# Mutating a nanobody against a PqqD family protein

The target is a PqqD family protein from Eubacteriales.

Target sequence: MKLSPNFLIHVQDDEHLLIPVSDAKFSGVVRGNKTFGAIISCLKDETTEEGIVESLKAQFEGADEEVIKADVAKALSELRKIEAITD

Starting nanobody, numbered sequentially along the chain: EVQLVESGGGLVQPGGSLRLSCAASGFSASNSAMAWFRQAPGKEREFVAESLSGVMEIYGASVVGRFTMSRDDSKNTVYLQMNSLRAEDTAVYYCAASLDPRADGGFDYWGQGTLVTVSS

Here is the predicted structure of the unmutated complex.
């Protein structure tokens, strides 16, 4: 899986934005925190859910693995609903 | 038993503000995907906003920059702050929840709705 080319990443003031371009069916905005930013950064290249979880574990030392797994699962589920992920 | 109870709807003038509340019981709202939808008379239900446990928020194009979601975990309640209201925002607003972050489906639980009327 990787980020759809129909979405752009914009970072401002610790907010991570995912903004659709003209070809996207979704016409709203996604706002997220550093965890969200780390997830979408992993999606710049082909990856897996497990690969994203391992990357976040390395970036956020001391974080509870089950919390990371839950956050990744929630985020990926929602990103798929708006077609922000391609396989 | 899972319940979602919306409140805070009413009559408001164009350009005004209103804050909707969704009180949750039977589950932890802070651990769930919580969303607002709306349905105007004679129209299909429209997505308004969603919040995922402090990770991300999603806003529909018609409300970007005007509506903001927030949470009060001590009250197990989510809010929709609606600013710069317009006549086209007139609708019944529904709170919805998804309790399983790995589910592929939509929202499993729905409130009964609260009416917002924007009229001069």

Every complex here is a computed model, and every binding outcome is a prediction drawn from those models.

## Round 1: p.Ser53Asp

What happens when aspartate replaces Ser53 in the binder's CDR2? The variant scores about level with the starting design, which remains our template for further mutations. Serine only grazes target Lys74, and aspartate finds no lasting partner, so little seems lost or gained.

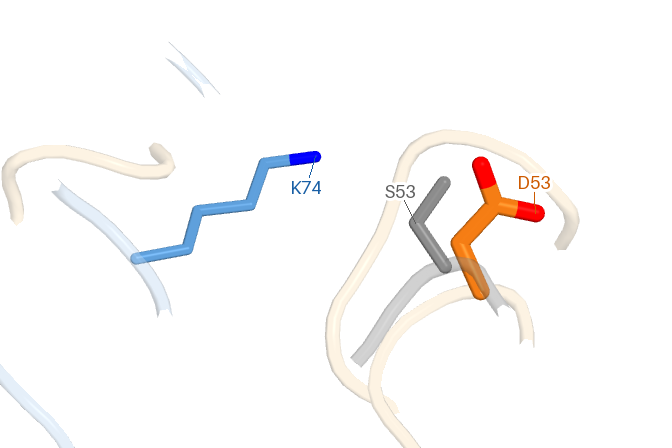
The p.Ser53Asp site and target Lys74, with the old side chain gray, the new one orange and the target blue. The close-ups each come from a single predicted structure, whose polar contacts are dashed; the text goes by what most predictions agree on, which may be fewer bonds.

## Round 2: p.Asn31Gly + p.Arg102Lys

How about glycine at 31 in CDR1 and lysine at 102 in CDR3? The predicted effect is neutral, and the template stays. Position 31 gains only a faint touch on target Lys74, while lysine keeps arginine's positive charge and its place against target Ala73.

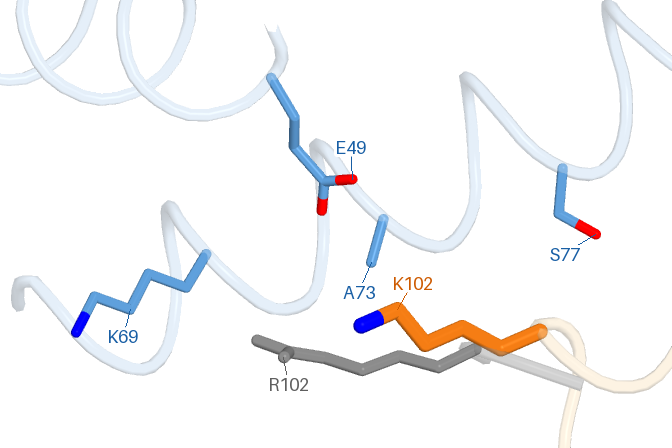
The p.Arg102Lys site with target Glu49, Lys69, Ala73 and Ser77.

## Round 3: p.Gly54Asp + p.Pro101Ile

What do you expect from aspartate at 54 in CDR2 and isoleucine at 101 in CDR3? The pair is predicted to boost binding and enters the template.

Asp54 keeps glycine's backbone hydrogen bond to target Asn33. Proline rests against target Lys74, whereas isoleucine also reaches Ser77, and binder Glu50 gains a salt bridge to target Lys81. Wider coverage of this helix may help, but neither mutation is tested alone.

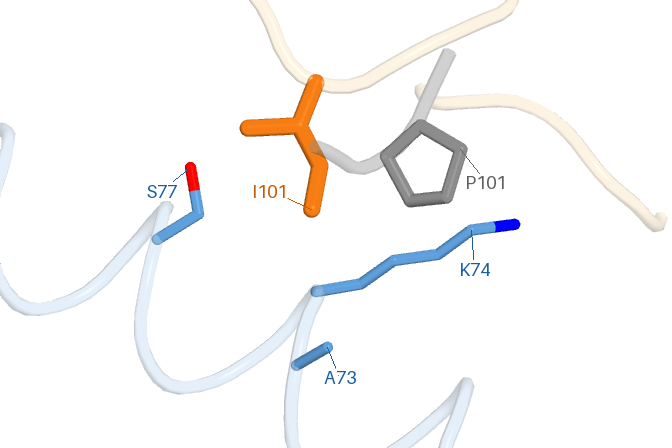
The p.Pro101Ile site with target Ala73, Lys74 and Ser77, the old binder overlaid on the new pose.

## Round 4: p.Glu50Asp + p.Val55Tyr + p.Ile101Asn + p.Gly105Gln

What if CDR2 takes Asp50 and Tyr55 while CDR3 takes Asn101 and Gln105? This variant scores far below the template and is dropped.

The shorter Asp50 loses the salt bridge to target Lys81 yet stays near the like charge of target Glu78. Tyr55 hydrogen-bonds to the backbone of target Asp71 but leaves Phe36. Asn101 trades packing for a backbone hydrogen bond to target Ser77, and Gln105 loses glycine's bond to Lys81. The new polar contacts apparently cannot repay these losses.

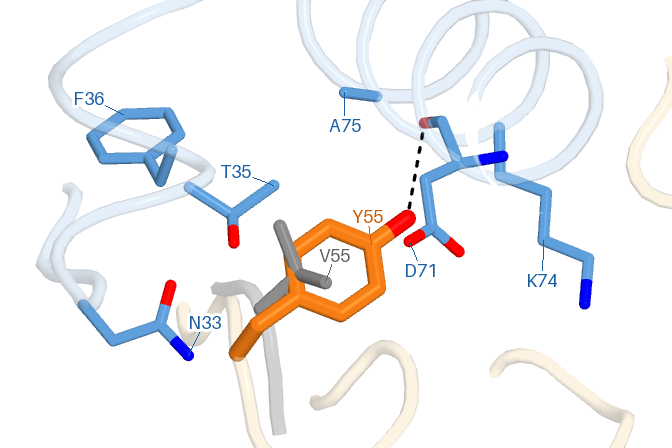
The p.Val55Tyr site with target Asn33, Phe36 and Asp71.

## Round 5: p.Asn31Phe + p.Leu52Met + p.Val55Ile + p.Tyr59Arg

How does Phe31 in CDR1 fare alongside Met52, Ile55 and Arg59 in CDR2? The predicted effect is strongly negative, so the template stands. The old residues make backbone hydrogen bonds to target Lys74, Asn33 and Val29. The variant cannot be placed reliably on the target, so contacts cannot identify the cause.

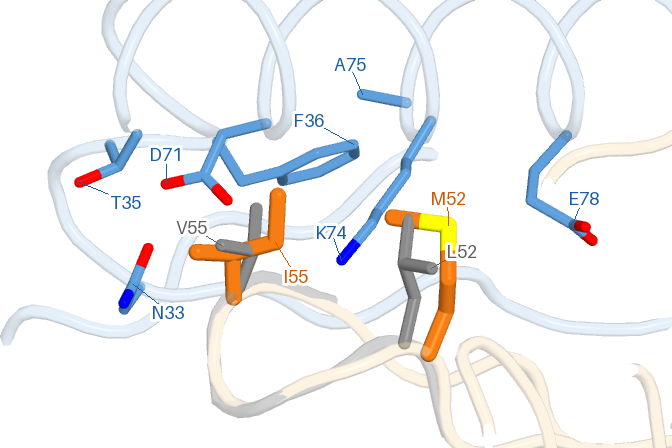
The p.Val55Ile + p.Leu52Met sites with target Phe36, Asp71, Lys74 and Glu78.

## Round 6: p.Glu50Ile + p.Asp54Pro + p.Gly105Val + p.Phe107Leu

And Ile50 and Pro54 in CDR2, with Val105 and Leu107 in CDR3? They are predicted to diminish binding sharply and are discarded. In the template, binder Glu50 and Gly105 hold target Lys81, and Asp54 bonds to target Asn33. Isoleucine cannot form a salt bridge, but the modeled complex is too uncertain to assign blame.

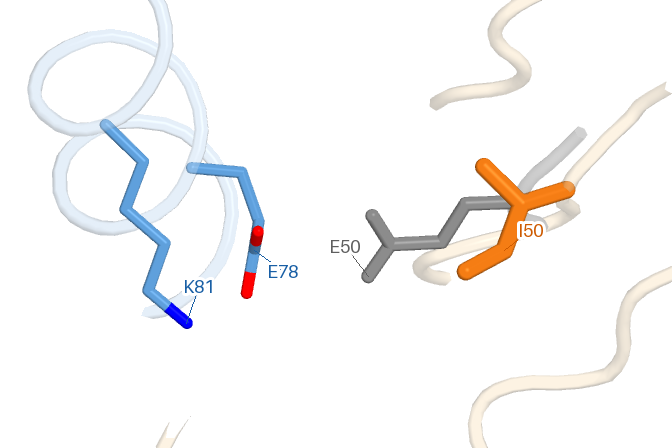
The p.Glu50Ile site with target Glu78 and Lys81.

## Round 7: p.Val55Tyr + p.Gly105Asp

What does tyrosine at 55 do when paired with aspartate at 105? The design scores below the template and is set aside. Tyr55 again exchanges target Phe36 for a bond to the Asp71 backbone. Despite its charge, Asp105 does not engage target Lys81, which loses its links to binder positions 105 and 50. Either mutation could be responsible.

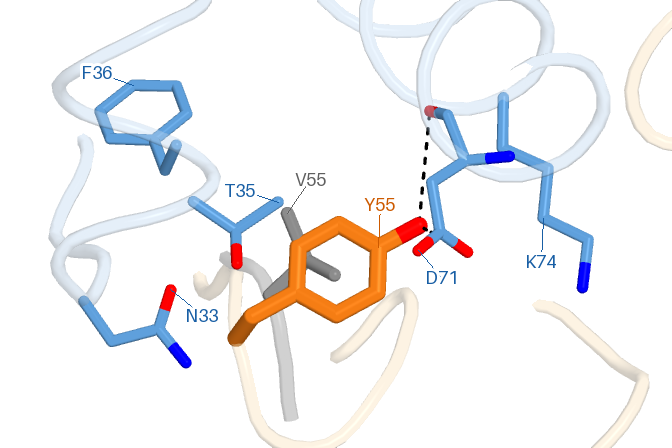
The p.Val55Tyr site with target Thr35, Phe36 and Asp71.

## Round 8: p.Ser53Pro + p.Ile58Ala

Where do proline at 53 and alanine at 58 take CDR2? The pair scores far below the template, which is retained. Ile58 lies against target Phe26 and Val30, but alanine reaches only Val30. Pro53 gives up a faint touch on target Asp71, and binder Met56 loses target Ala75 and Leu79. Thinner hydrophobic packing is a plausible cause, though proline may also distort the loop.

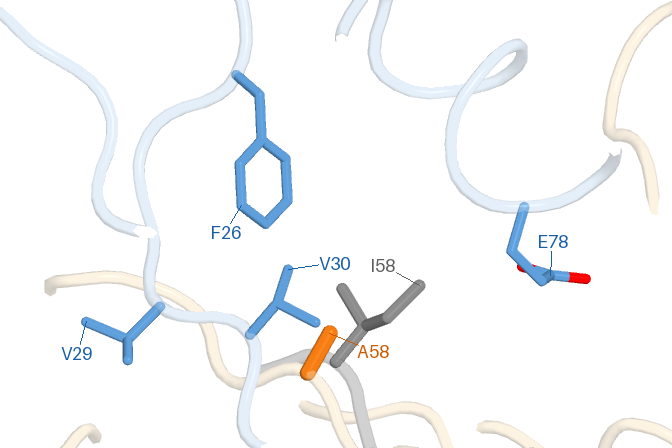
The p.Ile58Ala site with target Phe26 and Val30.

## Round 9: p.Ser32Asp

Does aspartate at 32 in CDR1 matter? Predicted binding is essentially unchanged, and we keep the template. Neither serine nor aspartate settles against the target, which probably explains the indifference.

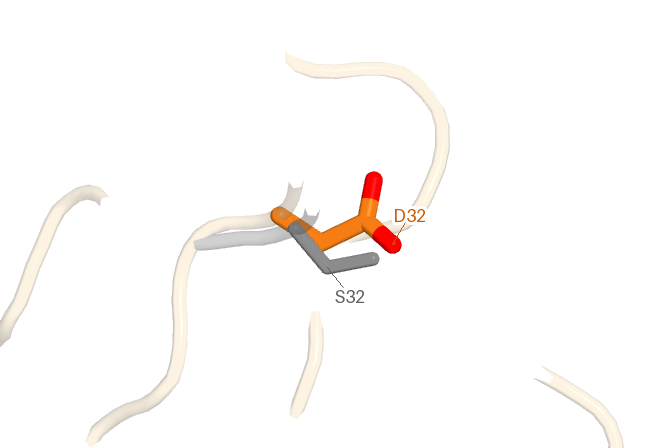
The p.Ser32Asp site, with no target residue near enough to draw.

## Round 10: p.Val55Ile

What is one more carbon worth, as Val55 in CDR2 becomes isoleucine? The predicted effect is positive, and Ile55 joins the template.

It keeps the backbone bond to target Asn33 and the contacts with Phe36 and Asp71, and now also nestles against Asn33 and Thr35. This fuller fit seems to outweigh two losses: binder Asp54's bond to Asn33 and binder Ile101's contact with target Lys74. The same mutation appears in round 5, so a group's result cannot judge each member.

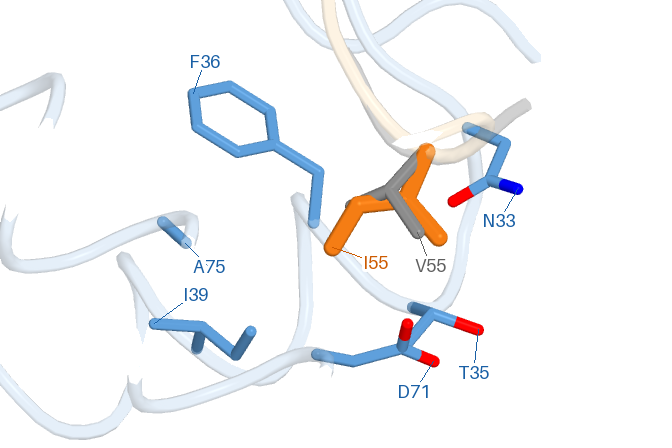
The p.Val55Ile site with target Asn33, Thr35, Phe36 and Asp71.

## Round 11: p.Leu52Thr

What if Leu52 in CDR2 becomes a small, polar threonine? It scores on a par with the template and is not adopted. Threonine keeps leucine's contacts with target Lys74 and Glu78 and adds a hydrogen bond to Glu78, while binder Ile101 leaves target Ser77. These shifts may cancel.

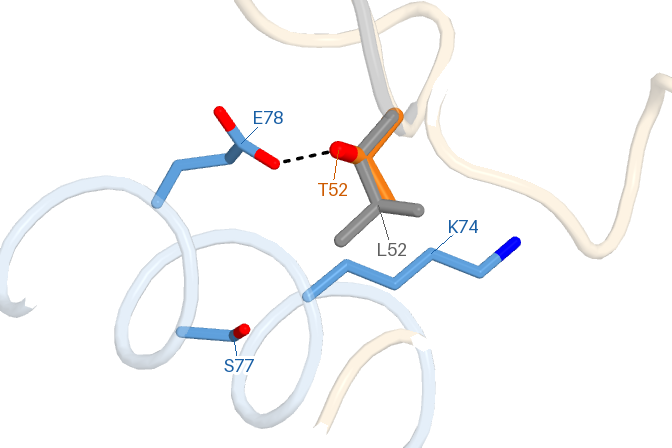
The p.Leu52Thr site with target Lys74, Ser77 and Glu78.

## Round 12: p.Leu52Trp

And a bulky tryptophan at 52? The predicted effect is again neutral, so leucine stays. Tryptophan meets the same target residues, Lys74 and Glu78, whose flexible side chains may accommodate partners of many sizes.

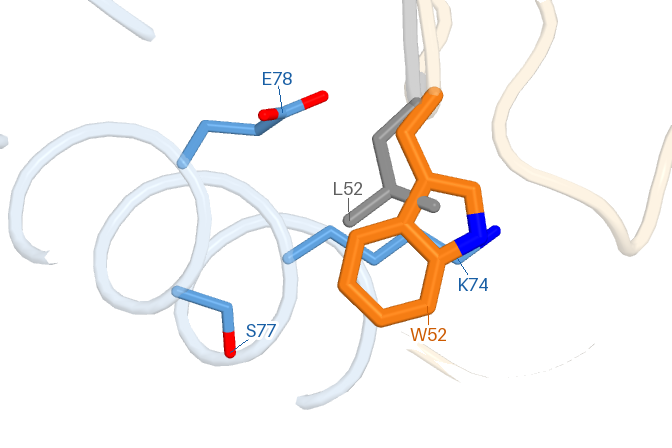
The p.Leu52Trp site with target Lys74, Ser77 and Glu78.

## Round 13: p.Leu52Asn + p.Ile58Pro

How does CDR2 respond to asparagine at 52 and proline at 58? They are predicted to diminish binding greatly and are left behind.

Asn52 adds a hydrogen bond to target Glu78, as threonine does. Pro58 retains target Phe26 and Val30 but loses Glu78, and binder Glu57 loses its salt bridge to target Arg31. Proline may strain this stretch, where binder residues 57 and 59 pair with the target's backbone.

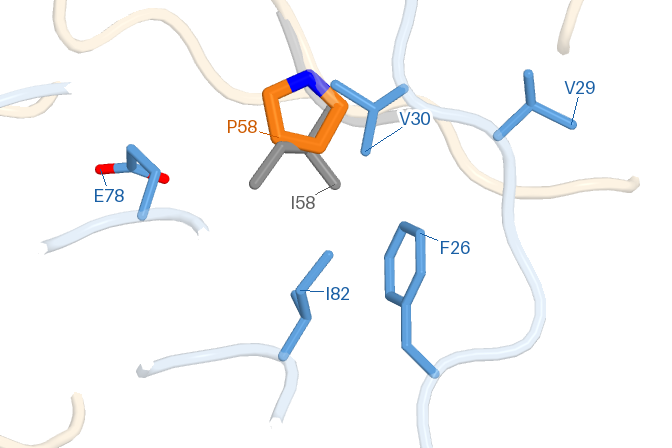
The p.Ile58Pro site with target Phe26, Val30 and Glu78.

## Round 14: p.Leu52Ile + p.Ile58Ser

What about isoleucine at 52 and serine at 58? The result scores far below the template, which holds. Ile52 preserves leucine's contacts, but Ser58 merely skims target Phe26, Val29 and Val30, and binder Ile55 loses target Phe36. Given the tolerance at 52, the likelier cause is a small polar residue facing a hydrophobic patch.

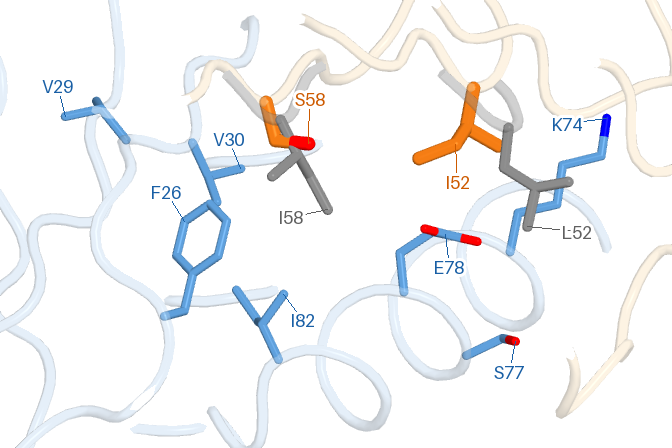
The p.Ile58Ser + p.Leu52Ile sites with target Phe26, Val30, Lys74 and Glu78.

## Round 15: p.Leu52Tyr + p.Tyr59Gln

What follows from tyrosine at 52 and glutamine at 59, both in CDR2? This pair scores above the template and is carried forward.

Tyr52 keeps contact with target Lys74 and Glu78. Gln59 preserves the backbone pairing with target Val29 and adds a hydrogen bond to Arg31, which loses its salt bridge to binder Glu57. The contacts do not reveal which mutation brings the gain.

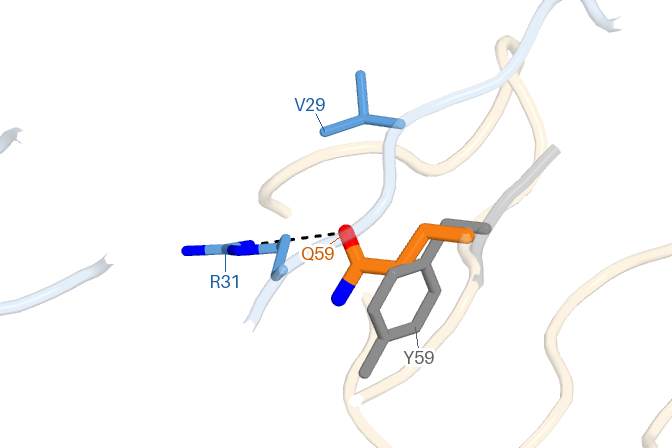
The p.Tyr59Gln site with target Val29 and Arg31.

## Round 16: p.Ile55Val + p.Ile101Pro

What happens when the original Val55 and Pro101 return? The predicted effect is negative and large, so both isoleucines stay.

Valine keeps its backbone bond and target Phe36, but sheds packing against Asn33, Thr35 and Asp71. Proline meets target Lys74 instead of Ser77 and Glu78. Binder Glu50 loses its salt bridge to target Lys81, and a new one from binder Arg102 to target Glu49 apparently cannot compensate.

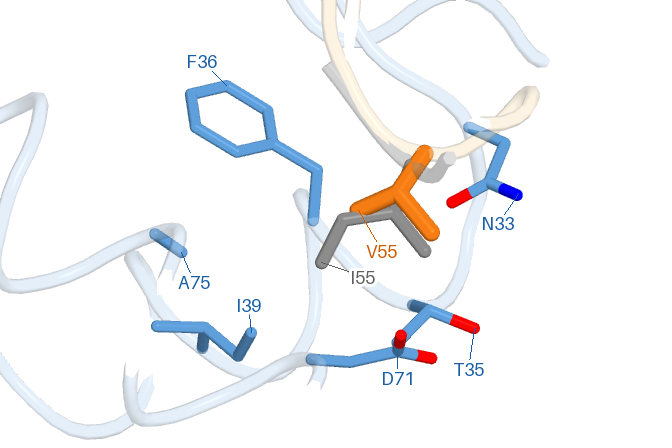
The p.Ile55Val site with target Asn33, Thr35, Phe36 and Asp71.

## Round 17: p.Glu50Phe + p.Ile58Gln + p.Ile101Trp + p.Gly105Leu

How would you rank Phe50 and Gln58 in CDR2 with Trp101 and Leu105 in CDR3? They score far below the template and are dropped. The replaced residues contact target Phe26, Ser77, Glu78 and Lys81, but no trustworthy arrangement emerges for the variant, leaving its contacts unknown.

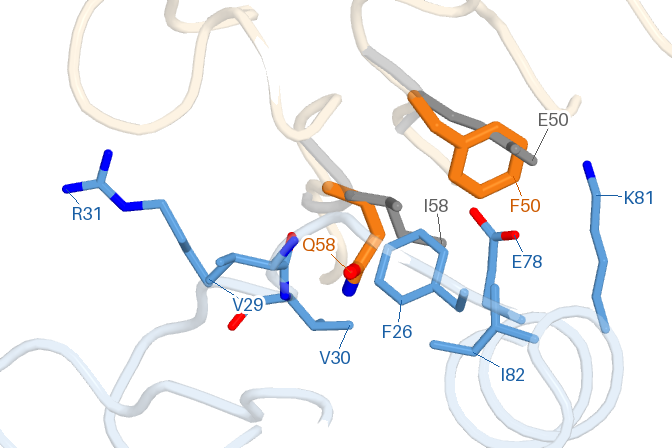
The p.Ile58Gln + p.Glu50Phe sites with target Phe26, Glu78 and Lys81, the variant overlaid on the template's pose.

## Round 18: p.Ile55Leu + p.Ile101Leu

What changes when leucine replaces its isomer at 55 and 101? The swap is predicted to diminish binding and is not kept. Leu55 loses packing against target Asn33, while Leu101 leaves target Ser77 and Glu78 and only brushes Ala70 and Lys74. Since size is unchanged, branching probably matters at one or both positions.

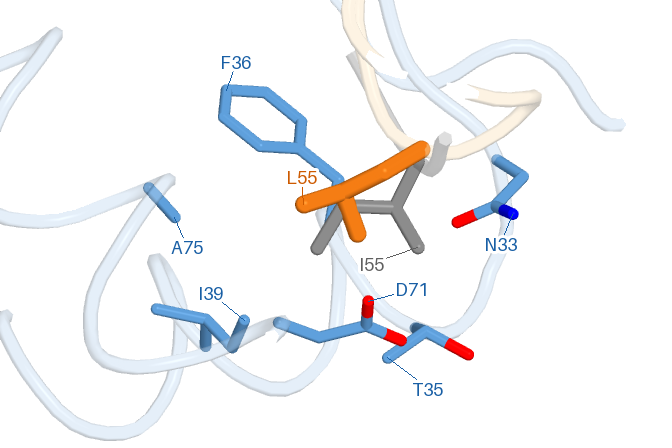
The p.Ile55Leu site with target Asn33, Thr35, Phe36 and Asp71.

## Round 19: p.Ala33Val + p.Ser53Lys + p.Gln59Tyr + p.Asp100Arg

What comes of Val33 in CDR1, Lys53 and Tyr59 in CDR2, and Arg100 in CDR3? Together they are predicted to boost binding, giving a new template.

Unlike alanine, Val33 reaches target Glu78. Lys53 exchanges serine's contact with target Lys74 for a salt bridge to Asp71, which also gains a hydrogen bond from binder Tyr52. Tyr59 gives up the hydrogen bond to target Arg31 but adds packing against Val29. Position 100, previously out of contact, just grazes Lys74, and binder Glu50 loses its salt bridge. Matching the charge of Asp71 may help, though no mutation is isolated.

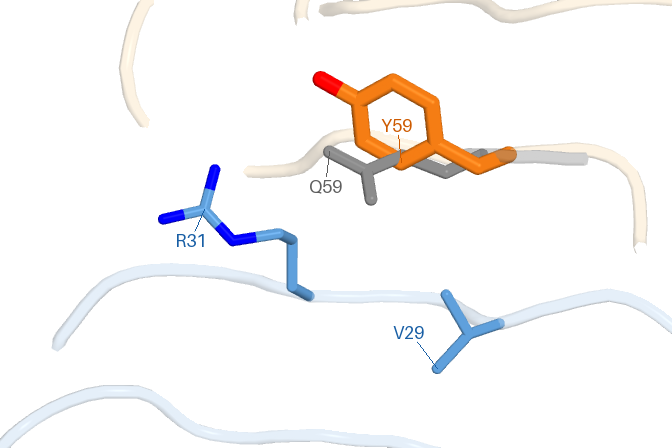
The p.Gln59Tyr site with target Val29 and Arg31.

## The resulting nanobody

The best design comes from round 19 and scores far above the start, with a confidently predicted interface. It carries p.Ala33Val + p.Leu52Tyr + p.Ser53Lys + p.Gly54Asp + p.Val55Ile + p.Asp100Arg + p.Pro101Ile.

Final sequence: EVQLVESGGGLVQPGGSLRLSCAASGFSASNSVMAWFRQAPGKEREFVAESYKDIMEIYGASVVGRFTMSRDDSKNTVYLQMNSLRAEDTAVYYCAASLRIRADGGFDYWGQGTLVTVSS

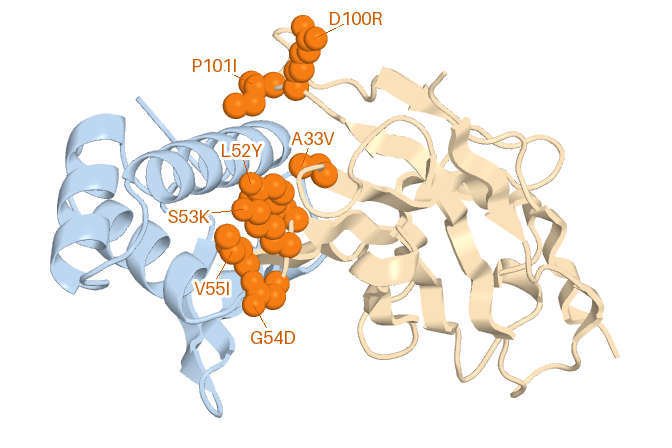
The final complex, target pale blue and binder pale orange, with side chains that differ from the start as orange spheres.

## What does this target want from a binder?

The predictions favor a CDR2 whose backbone at 55, 57 and 59 pairs with target Asn33, Arg31 and Val29, supported by hydrophobic side chains: Ile55 against target Thr35 and Phe36, Met56 against Phe36, Ala75 and Leu79, and Ile58 against Phe26 and Val30. Along the target helix, they favor binder Tyr52 and Lys53 by Asp71, Val33 by Glu78 and Ile101 by Ser77, although each arrives with other mutations. Position 52 accepts varied side chains.

They disfavor shrinking Ile58 or making it polar or proline, placing tyrosine or leucine at 55, and replacing Glu50 or Gly105 near target Lys81, though these warnings all rest on combined mutations. In these models, an extra hydrogen bond is no reliable substitute for close packing.